Biochemist: The target is the acyl carrier protein AcpXL from Alphaproteobacteria.

Target sequence: MENIEEKVLELVRKQTGIDPKQITPNRKFEDLNLDSVAIVELVFSLEETFDISIPFEGLDESEIKKHFYNVSSLADHIKDLLQKNA

Starting antibody Fv, numbered sequentially along each chain: VH: QVQLKQSGPGLVQPSQSLSITCTVSGFPLEDFSFHWVRQSPGKGLEWLGVIWTTGRALYNTPFTSRLSINKDNSKSQVFFKMNSLQSNDTAIYYCARDGLYSHRAMAYWGQGTLVTVSA VL: DILLTQSPVILSVSPGERVSFSCRASQSILILLHWYQQRTNGSPRLLIKYVSILMDGIPSRFSGSGSGTDFTLSINSVESEDIADYYCQQVYSRNLTFGAGTKLELK

The two are predicted to dock like this:
């Protein structure tokens, strides 16, 4: 069984302009200076790595804050999306 | 040096299949996604599909029933196969790699393969 | 599918002139648009990703702007090596699409 949280952590640490040492599963994404390009690249990385759809339509601020809170919350969201597509 | 080299041009009879191999060098194949794009005078650039790092493919809707994209990481090769070609499939076919941290931005392209489907 | 309309079809300019290429999307695509250059007998070459980010090795005379539905590629002083076809591409939807292109030629 692939560790989803570990893979999500790896993808977030690769984002441009981020010090990888500052990224832990519990570190809040809002405490990072991620620009819109970095967020888009992260979404694409997640879609491609996990073969899921994360459409930009319908993403509102509350969904983003809920699921893109930290690595752990994002990993939980990815797990839910994988179960819906199974 | 990043290189994508495509198998050579072909003359294809109507209803036959097209196969193109994209052989890559300068990077591990498994780390990147690969797109196929064709170009014709009438339709310009047309995205055909992609194979993700996972090996799963996604195809442009009109091509879903007749297009297959596969790869072999150990051979550094991406394979394109399209069935049931007709004259309007005459085009230059390209393989293209996205960039590291530049997903769906096709940073590297093969030289193209001219495919002519006889009338 | 998301339609990208490029205008004009042909731009005729003299060296040193500023030129702009227009790309209009049939719906908002945010900043999810790339620009490519294709010289005669060449493969497409990625110039600019996400509207405004120049790829490594692309001269600074190239720039991009826009968001939503209206996008512009500019060359602030055209050089002879810039003679090519230029294409926009959207990556907002999973079915990627290109514009029909604008040809840049010398007067």
């Amino acid at each position: 069984m692939e560790n989803i949280e570990e893979k999500v952590l790896e993808l977030v640490r690769k984002q441009t302009g981020i010090d990888p040492k500052q990224i832990t599963p519990n570190r809040k994404f809002e405490d990072l200076n991620l620009d819109s390009v970095a967020i888009v690249e992260l979404v694409f990385s997640l879609e491609e790595t996990f073969d899921i759809s994360i459409p930009f339509e319908g993403l509102d601020e509350s969904e983003i804050k809920k699921h893109f809170y930290n690595v752990s919350s994002l990993a939980d969201h990815i797990k839910d999306l994988l179960q819906k597509n199974a | 040096q990043v290189q994508l080299k495509q198998s050579g041009p072909g003359l294809v009879q109507p209803s036959q299949s097209l196969s193109i191999t994209c052989t890559v060098s300068g990077f591990p194949l498994e780390d990147f996604s690969f797109h196929w794009v064709r170009q014709s005078p009438g339709k310009g650039l047309e995205w055909l599909g992609v194979i993700w790092t996972t090996g799963r493919a996604l195809y442009n809707t009109p091509f879903t029933s007749r297009l297959s994209i596969n790869k072999d990481n150990s051979k550094s090769q991406v394979f394109f196969k399209m069935n049931s070609l007709q004259s309007n499939d005459t085009a230059i076919y390209y393989c293209a790699r996205d960039g590291l941290y530049s997903h769906r931005a096709m940073a590297y392209w093969g030289q193209g393969t001219l495919v002519t489907v006889s009338a | 599918d998301i339609l990208l309309t490029q205008s004009p079809v042909i731009l005729s300019v003299s060296p040193g002139e500023r030129v702009s290429f227009s790309c209009r999307a049939s719906q908002s695509i945010l900043i999810l648009l790339h620009w490519y250059q294709q010289r005669t007998n060449g493969s497409p070459r990625l110039l600019i990703k996400y509207v405004s980010i120049l790829m490594d090795g692309i001269p600074s005379r190239f720039s991009g702007s826009g968001s939503g539905t209206d996008f512009t590629l500019s060359i602030n002083s055209v050089e002879s090596e810039d003679i090519a076809d230029y294409y926009c591409q959207q990556v907002y939807s999973r079915n990627l699409t290109f514009g029909a292109g604008t040809k840049l030629e010398l007067k």

Structural biologist: Every structure and outcome here is a computed prediction, untested by experiment.

Biochemist: What does the first round, light-chain I31F+V91L, do?

Structural biologist: It is predicted to strengthen binding and becomes the parent sequence. Ile31 only grazes the target's Ser36 and Val37, whereas the larger Phe31 rests against both and reaches Val40 and Glu61. Leu91, like the valine, meets target Phe44. Better coverage of the valine patch is the likely benefit, though neither mutation is isolated.

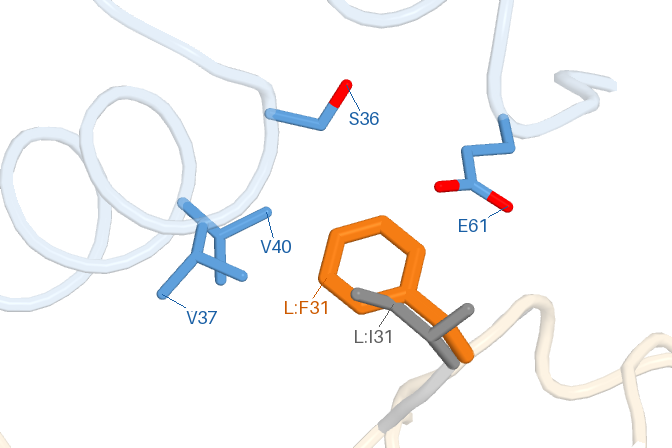
Light-chain I31F beside target Ser36, Val37, Val40 and Glu61, with the old side chain gray, the new one orange and target residues blue. In every panel, a dashed line is a polar contact in that particular model; the text counts only contacts that most of the models share.

Biochemist: How about heavy-chain W52K with light-chain Y92G?

Structural biologist: Predicted binding is about unchanged, so the parent sequence stays. Lys52 keeps tryptophan's contact with target Glu48 and adds a salt bridge to Asp51. Gly92 gives up tyrosine's hydrogen bonds to the backbone of target Phe56 and Glu57. Gain and loss may cancel.

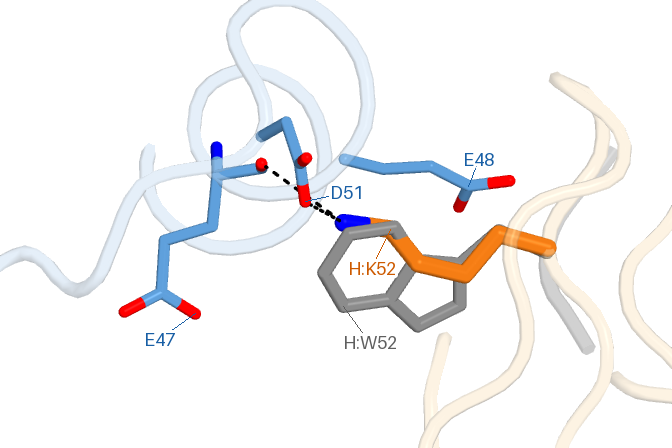
Heavy-chain W52K near target Glu47, Glu48 and Asp51.

Biochemist: And light-chain Y92H+R94Y?

Structural biologist: The design is about as likely to bind, by the model, and is not adopted. His92 makes no lasting contact, and position 94 only skims the target as either residue. Tyr92's hydrogen bonds appear dispensable.

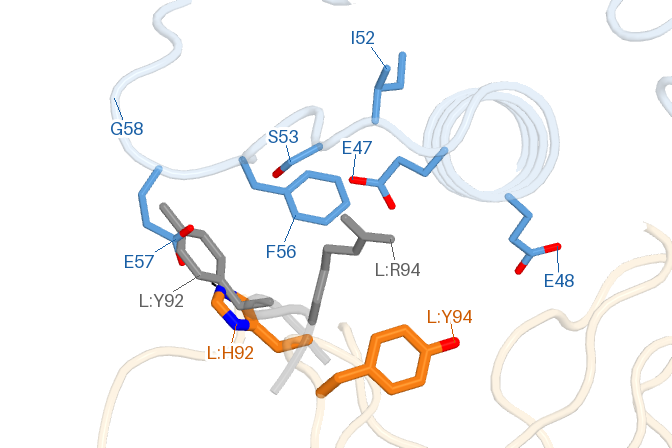
Light-chain Y92H+R94Y near target Glu47, Glu48, Phe56 and Glu57.

Biochemist: What comes of heavy-chain R104K with light-chain F31N+Y92T?

Structural biologist: The combination is predicted to weaken binding greatly and is dropped. Lys104 still touches target Phe44 but lacks arginine's salt bridge to Glu47. Small, polar Asn31 hardly reaches target Val37, uncovering the nonpolar patch. Thr92 retains contact with target Phe56, and that position seems tolerant, so I suspect the other two.

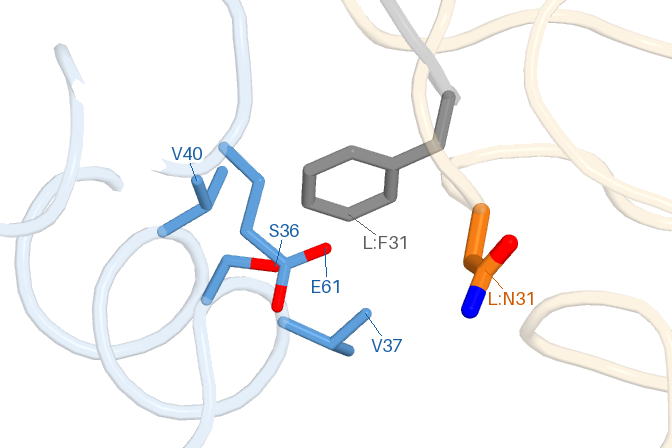
Light-chain F31N near target Ser36, Val37, Val40 and Glu61.

Biochemist: Next is heavy-chain R56F+H103N.

Structural biologist: Predicted binding hardly moves, and the parent sequence stands. Phe56 lies against target Asp51 without arginine's salt bridge. Asn103 touches target Glu41 but loses histidine's hydrogen bonds to Glu41 and Ser45 and its contact with Phe44. New hydrogen bonds from heavy-chain Thr54 and Ser102 to target Glu48 may compensate.

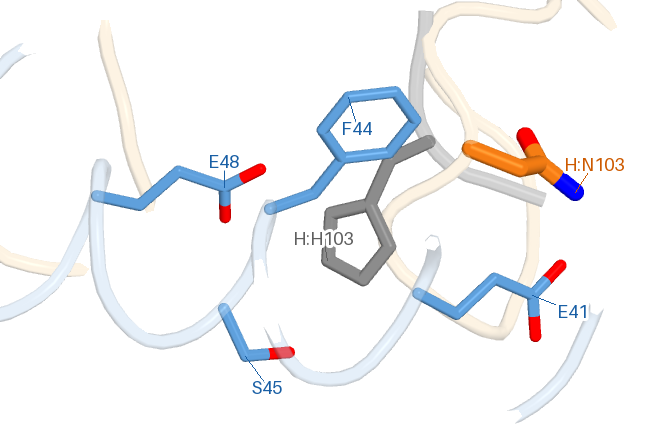
Heavy-chain H103N near target Glu41, Phe44, Ser45 and Glu48.

Biochemist: What about heavy-chain H103G with light-chain F31I?

Structural biologist: That design is less likely to bind, by the model, so it is set aside. Gly103, with no side chain, scarcely meets target Glu41 and Phe44, while Ile31 again only brushes Ser36 and Val37. Either loss of buried surface could be responsible.

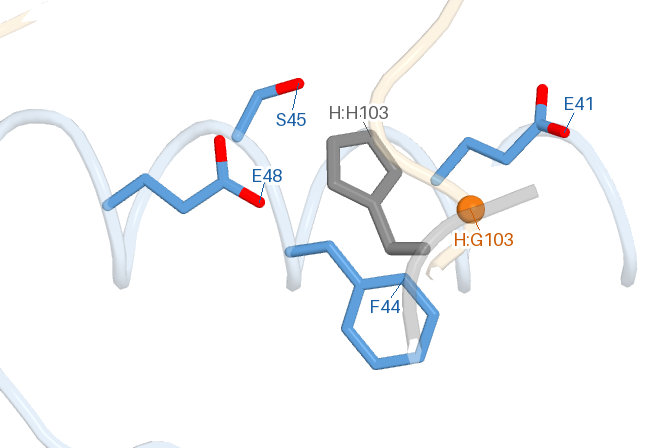
Heavy-chain H103G near target Glu41, Phe44, Ser45 and Glu48.

Biochemist: How does light-chain F31L+L91I fare?

Structural biologist: It is predicted to weaken binding and is not kept. Ile91 preserves the contact with target Phe44, but Leu31 has no stable contact where phenylalanine spans the valine patch. Being hydrophobic is apparently not enough at 31; reach and shape seem to matter.

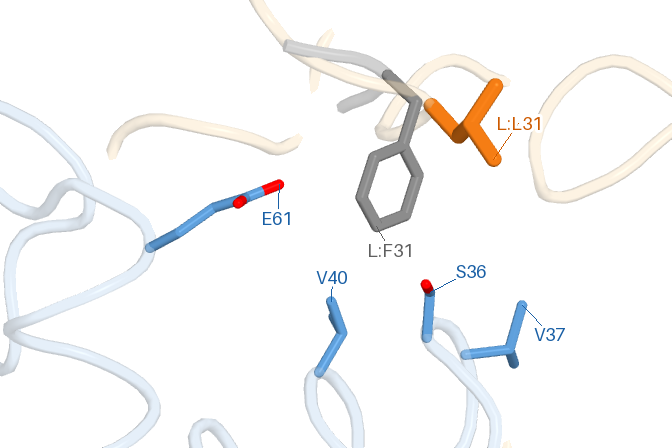
Light-chain F31L near target Ser36, Val37, Val40 and Glu61.

Biochemist: And light-chain L30I+F31M+L32V?

Structural biologist: By the model, this is less likely to bind, and the parent sequence remains. Ile30 loses leucine's contacts with target Asp60 and Ile64. Met31 reaches target Val37 and Val40 but misses Ser36 and Glu61. Val32 keeps target Val40 and trades Phe56 for Phe44. The loop probably fits less snugly overall.

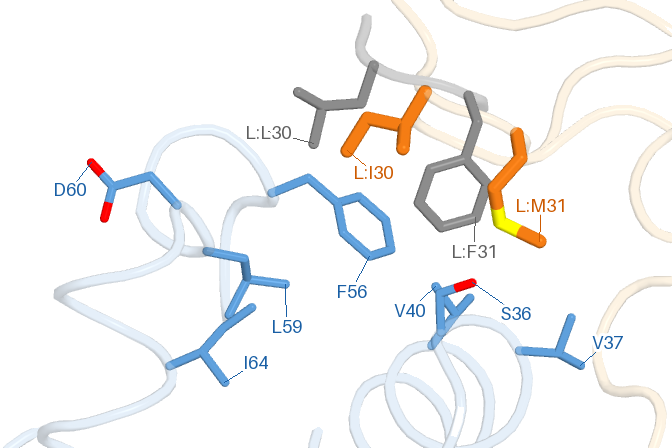
Light-chain L30I+F31M near target Val37, Val40, Phe56, Asp60 and Ile64.

Biochemist: What happens with heavy-chain W52R+H103P?

Structural biologist: The pair is predicted to strengthen binding, giving a new parent sequence. Arg52 stays against target Glu48 and adds a salt bridge to Asp51, a good match for this acidic stretch. Pro103 sheds histidine's hydrogen bonds and settles against target Phe44 and Glu48. Heavy-chain Tyr101 gains a backbone hydrogen bond to target Gln15, and heavy-chain Ser102 now bonds to Glu41. Proline may stiffen the loop helpfully, but the credit cannot be divided.

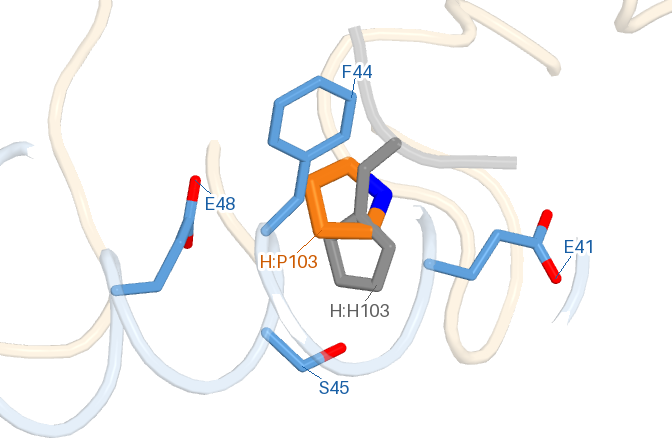
Heavy-chain H103P near target Glu41, Phe44, Ser45 and Glu48.

Biochemist: What does heavy-chain D98L+R104A do?

Structural biologist: It makes the design less likely to bind, by the model, and is discarded. Leu98 removes a negative charge near target Glu48 but forms no contact. Ala104 still touches target Phe44, without the salt bridge to Glu47. That loss plausibly outweighs any relief from repulsion.

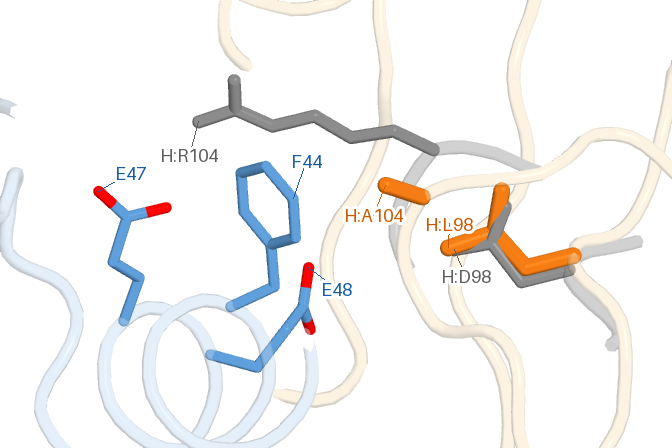
Heavy-chain D98L+R104A near target Phe44, Glu47 and Glu48.

Biochemist: Now heavy-chain Y101W with light-chain Y50R.

Structural biologist: These are predicted to weaken binding sharply, so neither carries forward. Trp101 touches target Lys14 and Gln15 but loses the backbone hydrogen bond to Gln15. Arg50 forms a salt bridge with target Glu41 while giving up tyrosine's contact with Val37. A new charge pair evidently does not guarantee improvement, even on an acidic target.

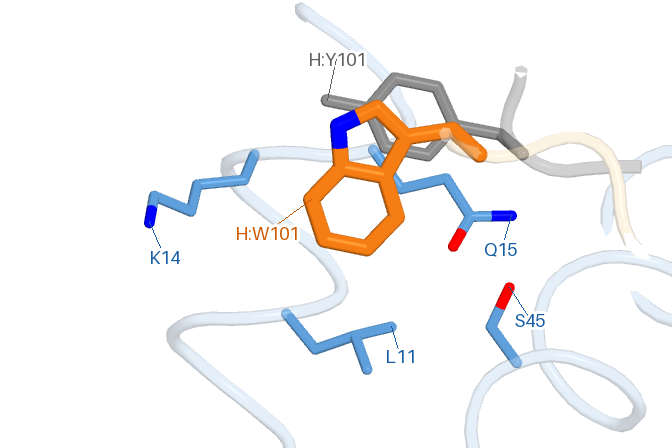
Heavy-chain Y101W near target Leu11, Lys14, Gln15 and Ser45.

Biochemist: How about heavy-chain T54I+Y101D?

Structural biologist: The result is far less likely to bind, by the model, and is dropped. Ile54 leans on target Asp51, which threonine only grazes, but heavy-chain Arg56 loses its hydrogen bond to that residue's backbone. Asp101 leaves target Gln15 and puts a negative charge near Glu41, probably a poor exchange.

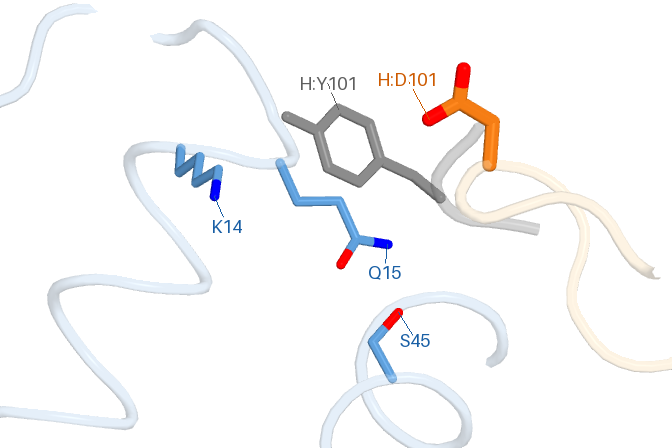
Heavy-chain Y101D near target Lys14, Gln15 and Ser45.

Biochemist: And heavy-chain P103I with light-chain Y50L?

Structural biologist: They are predicted to weaken binding substantially, leaving the parent sequence in place. Ile103 keeps target Phe44 but swaps Glu48 for Glu41, and heavy-chain Tyr101 comes away from target Gln15, suggesting a shifted loop. Leu50 touches target Val37 and Val40 but loses tyrosine's contact with Glu41.

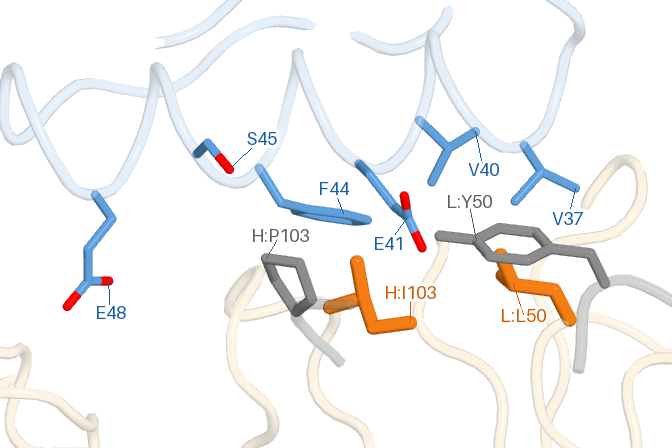
Heavy-chain P103I and light-chain Y50L near target Val37, Val40, Glu41, Phe44 and Glu48.

Biochemist: What of heavy-chain G99Q with light-chain L30I+R94S?

Structural biologist: This design is more likely to bind, by the model, and becomes the parent sequence. Ile30 touches target Asp60 just as leucine does here, and positions 99 and 94 have no lasting target contact before or after. The contacts do not explain the gain.

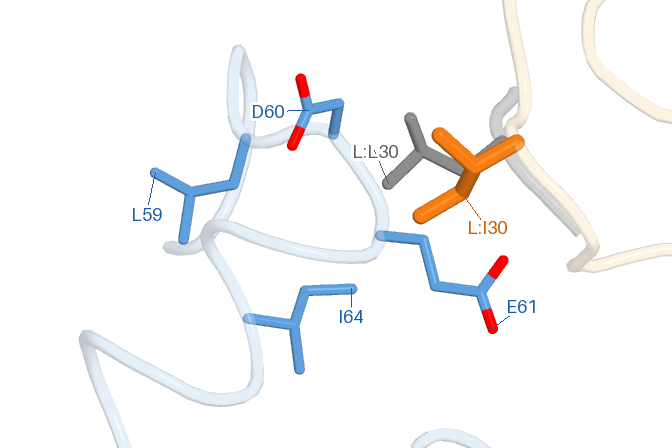
Light-chain L30I near target Leu59, Asp60, Glu61 and Ile64.

Biochemist: What follows from heavy-chain S33N+Y101L with light-chain I30L?

Structural biologist: The set is predicted to weaken binding markedly and is not retained. Asn33 loses serine's hydrogen bond to target Glu48. Leu101 still touches target Gln15, without the backbone hydrogen bond, and Leu30 slips off target Asp60. Earlier parent sequences tolerate Leu30, which points toward the heavy-chain mutations.

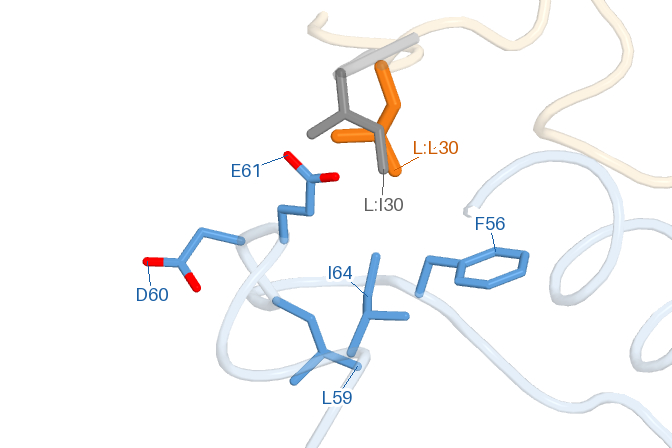
Light-chain I30L near target Phe56, Leu59, Asp60 and Ile64.

Biochemist: And heavy-chain R52Y with light-chain Y92K?

Structural biologist: That design is much less likely to bind, by the model, and is dropped. Tyr52 keeps contact with target Glu48 but cannot form the salt bridge to Asp51. Heavy-chain Thr54 and Arg56 also lose their hydrogen bonds to that aspartate, although Arg56 gains a salt bridge there. Lys92 loses contact with target Phe56. Since 92 tolerates other replacements, the disturbance around target Asp51 is the likelier cause.

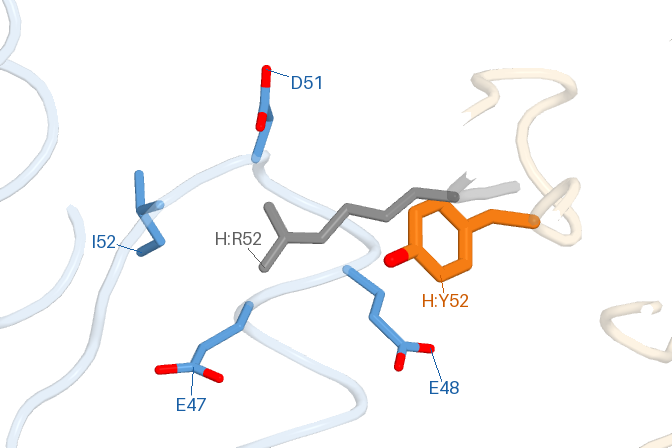
Heavy-chain R52Y near target Glu47, Glu48, Asp51 and Ile52.

Biochemist: Which design is best overall?

Structural biologist: The one carrying heavy-chain W52R+G99Q+H103P and light-chain L30I+I31F+V91L+R94S. By the model, it is far more likely to bind than the starting antibody, and its interface is predicted with confidence.

Final sequence: VH: QVQLKQSGPGLVQPSQSLSITCTVSGFPLEDFSFHWVRQSPGKGLEWLGVIRTTGRALYNTPFTSRLSINKDNSKSQVFFKMNSLQSNDTAIYYCARDQLYSPRAMAYWGQGTLVTVSA VL: DILLTQSPVILSVSPGERVSFSCRASQSIIFLLHWYQQRTNGSPRLLIKYVSILMDGIPSRFSGSGSGTDFTLSINSVESEDIADYYCQQLYSSNLTFGAGTKLELK

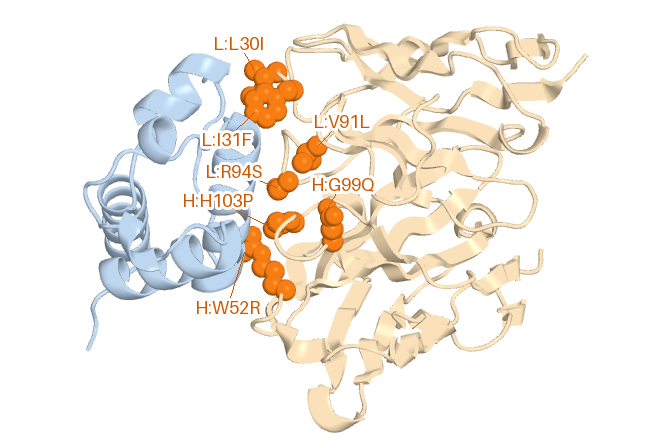
The whole final complex, with the target pale blue, the binder pale orange and side chains that differ from the start as orange spheres.

Biochemist: So what does this target want from a binder?

Structural biologist: The predictions favor nonpolar coverage of its exposed hydrophobic residues, with well-placed polar partners alongside, though every inference rests on combined mutations.

In the light chain, they favor aromatic Phe31 across target Val37, Val40 and Ile64, and Tyr50 against Val37, Val40 and Glu41. Leu32 and Leu91 supply aliphatic contacts with target Phe56 and Phe44, respectively, while light-chain Lys49 pairs with target Glu41.

In the heavy chain, they favor positive charge facing the acidic stretch: Arg52 for target Asp51 and Arg104 for target Glu47. Small hydroxyl side chains add hydrogen bonds, from Ser33 to target Glu48, Thr54 to target Asp51 and Ser102 to target Glu41. Compact Pro103 sits against target Phe44, and Tyr101 holds target Gln15.

Light-chain 92 and 94 look more forgiving. The predictions argue against replacing light-chain Phe31 with aliphatic or small polar residues, giving up heavy-chain Tyr101 or the salt bridges of heavy-chain Arg52 and Arg104, and trading light-chain Tyr50's broad contact for a charge or a smaller side chain.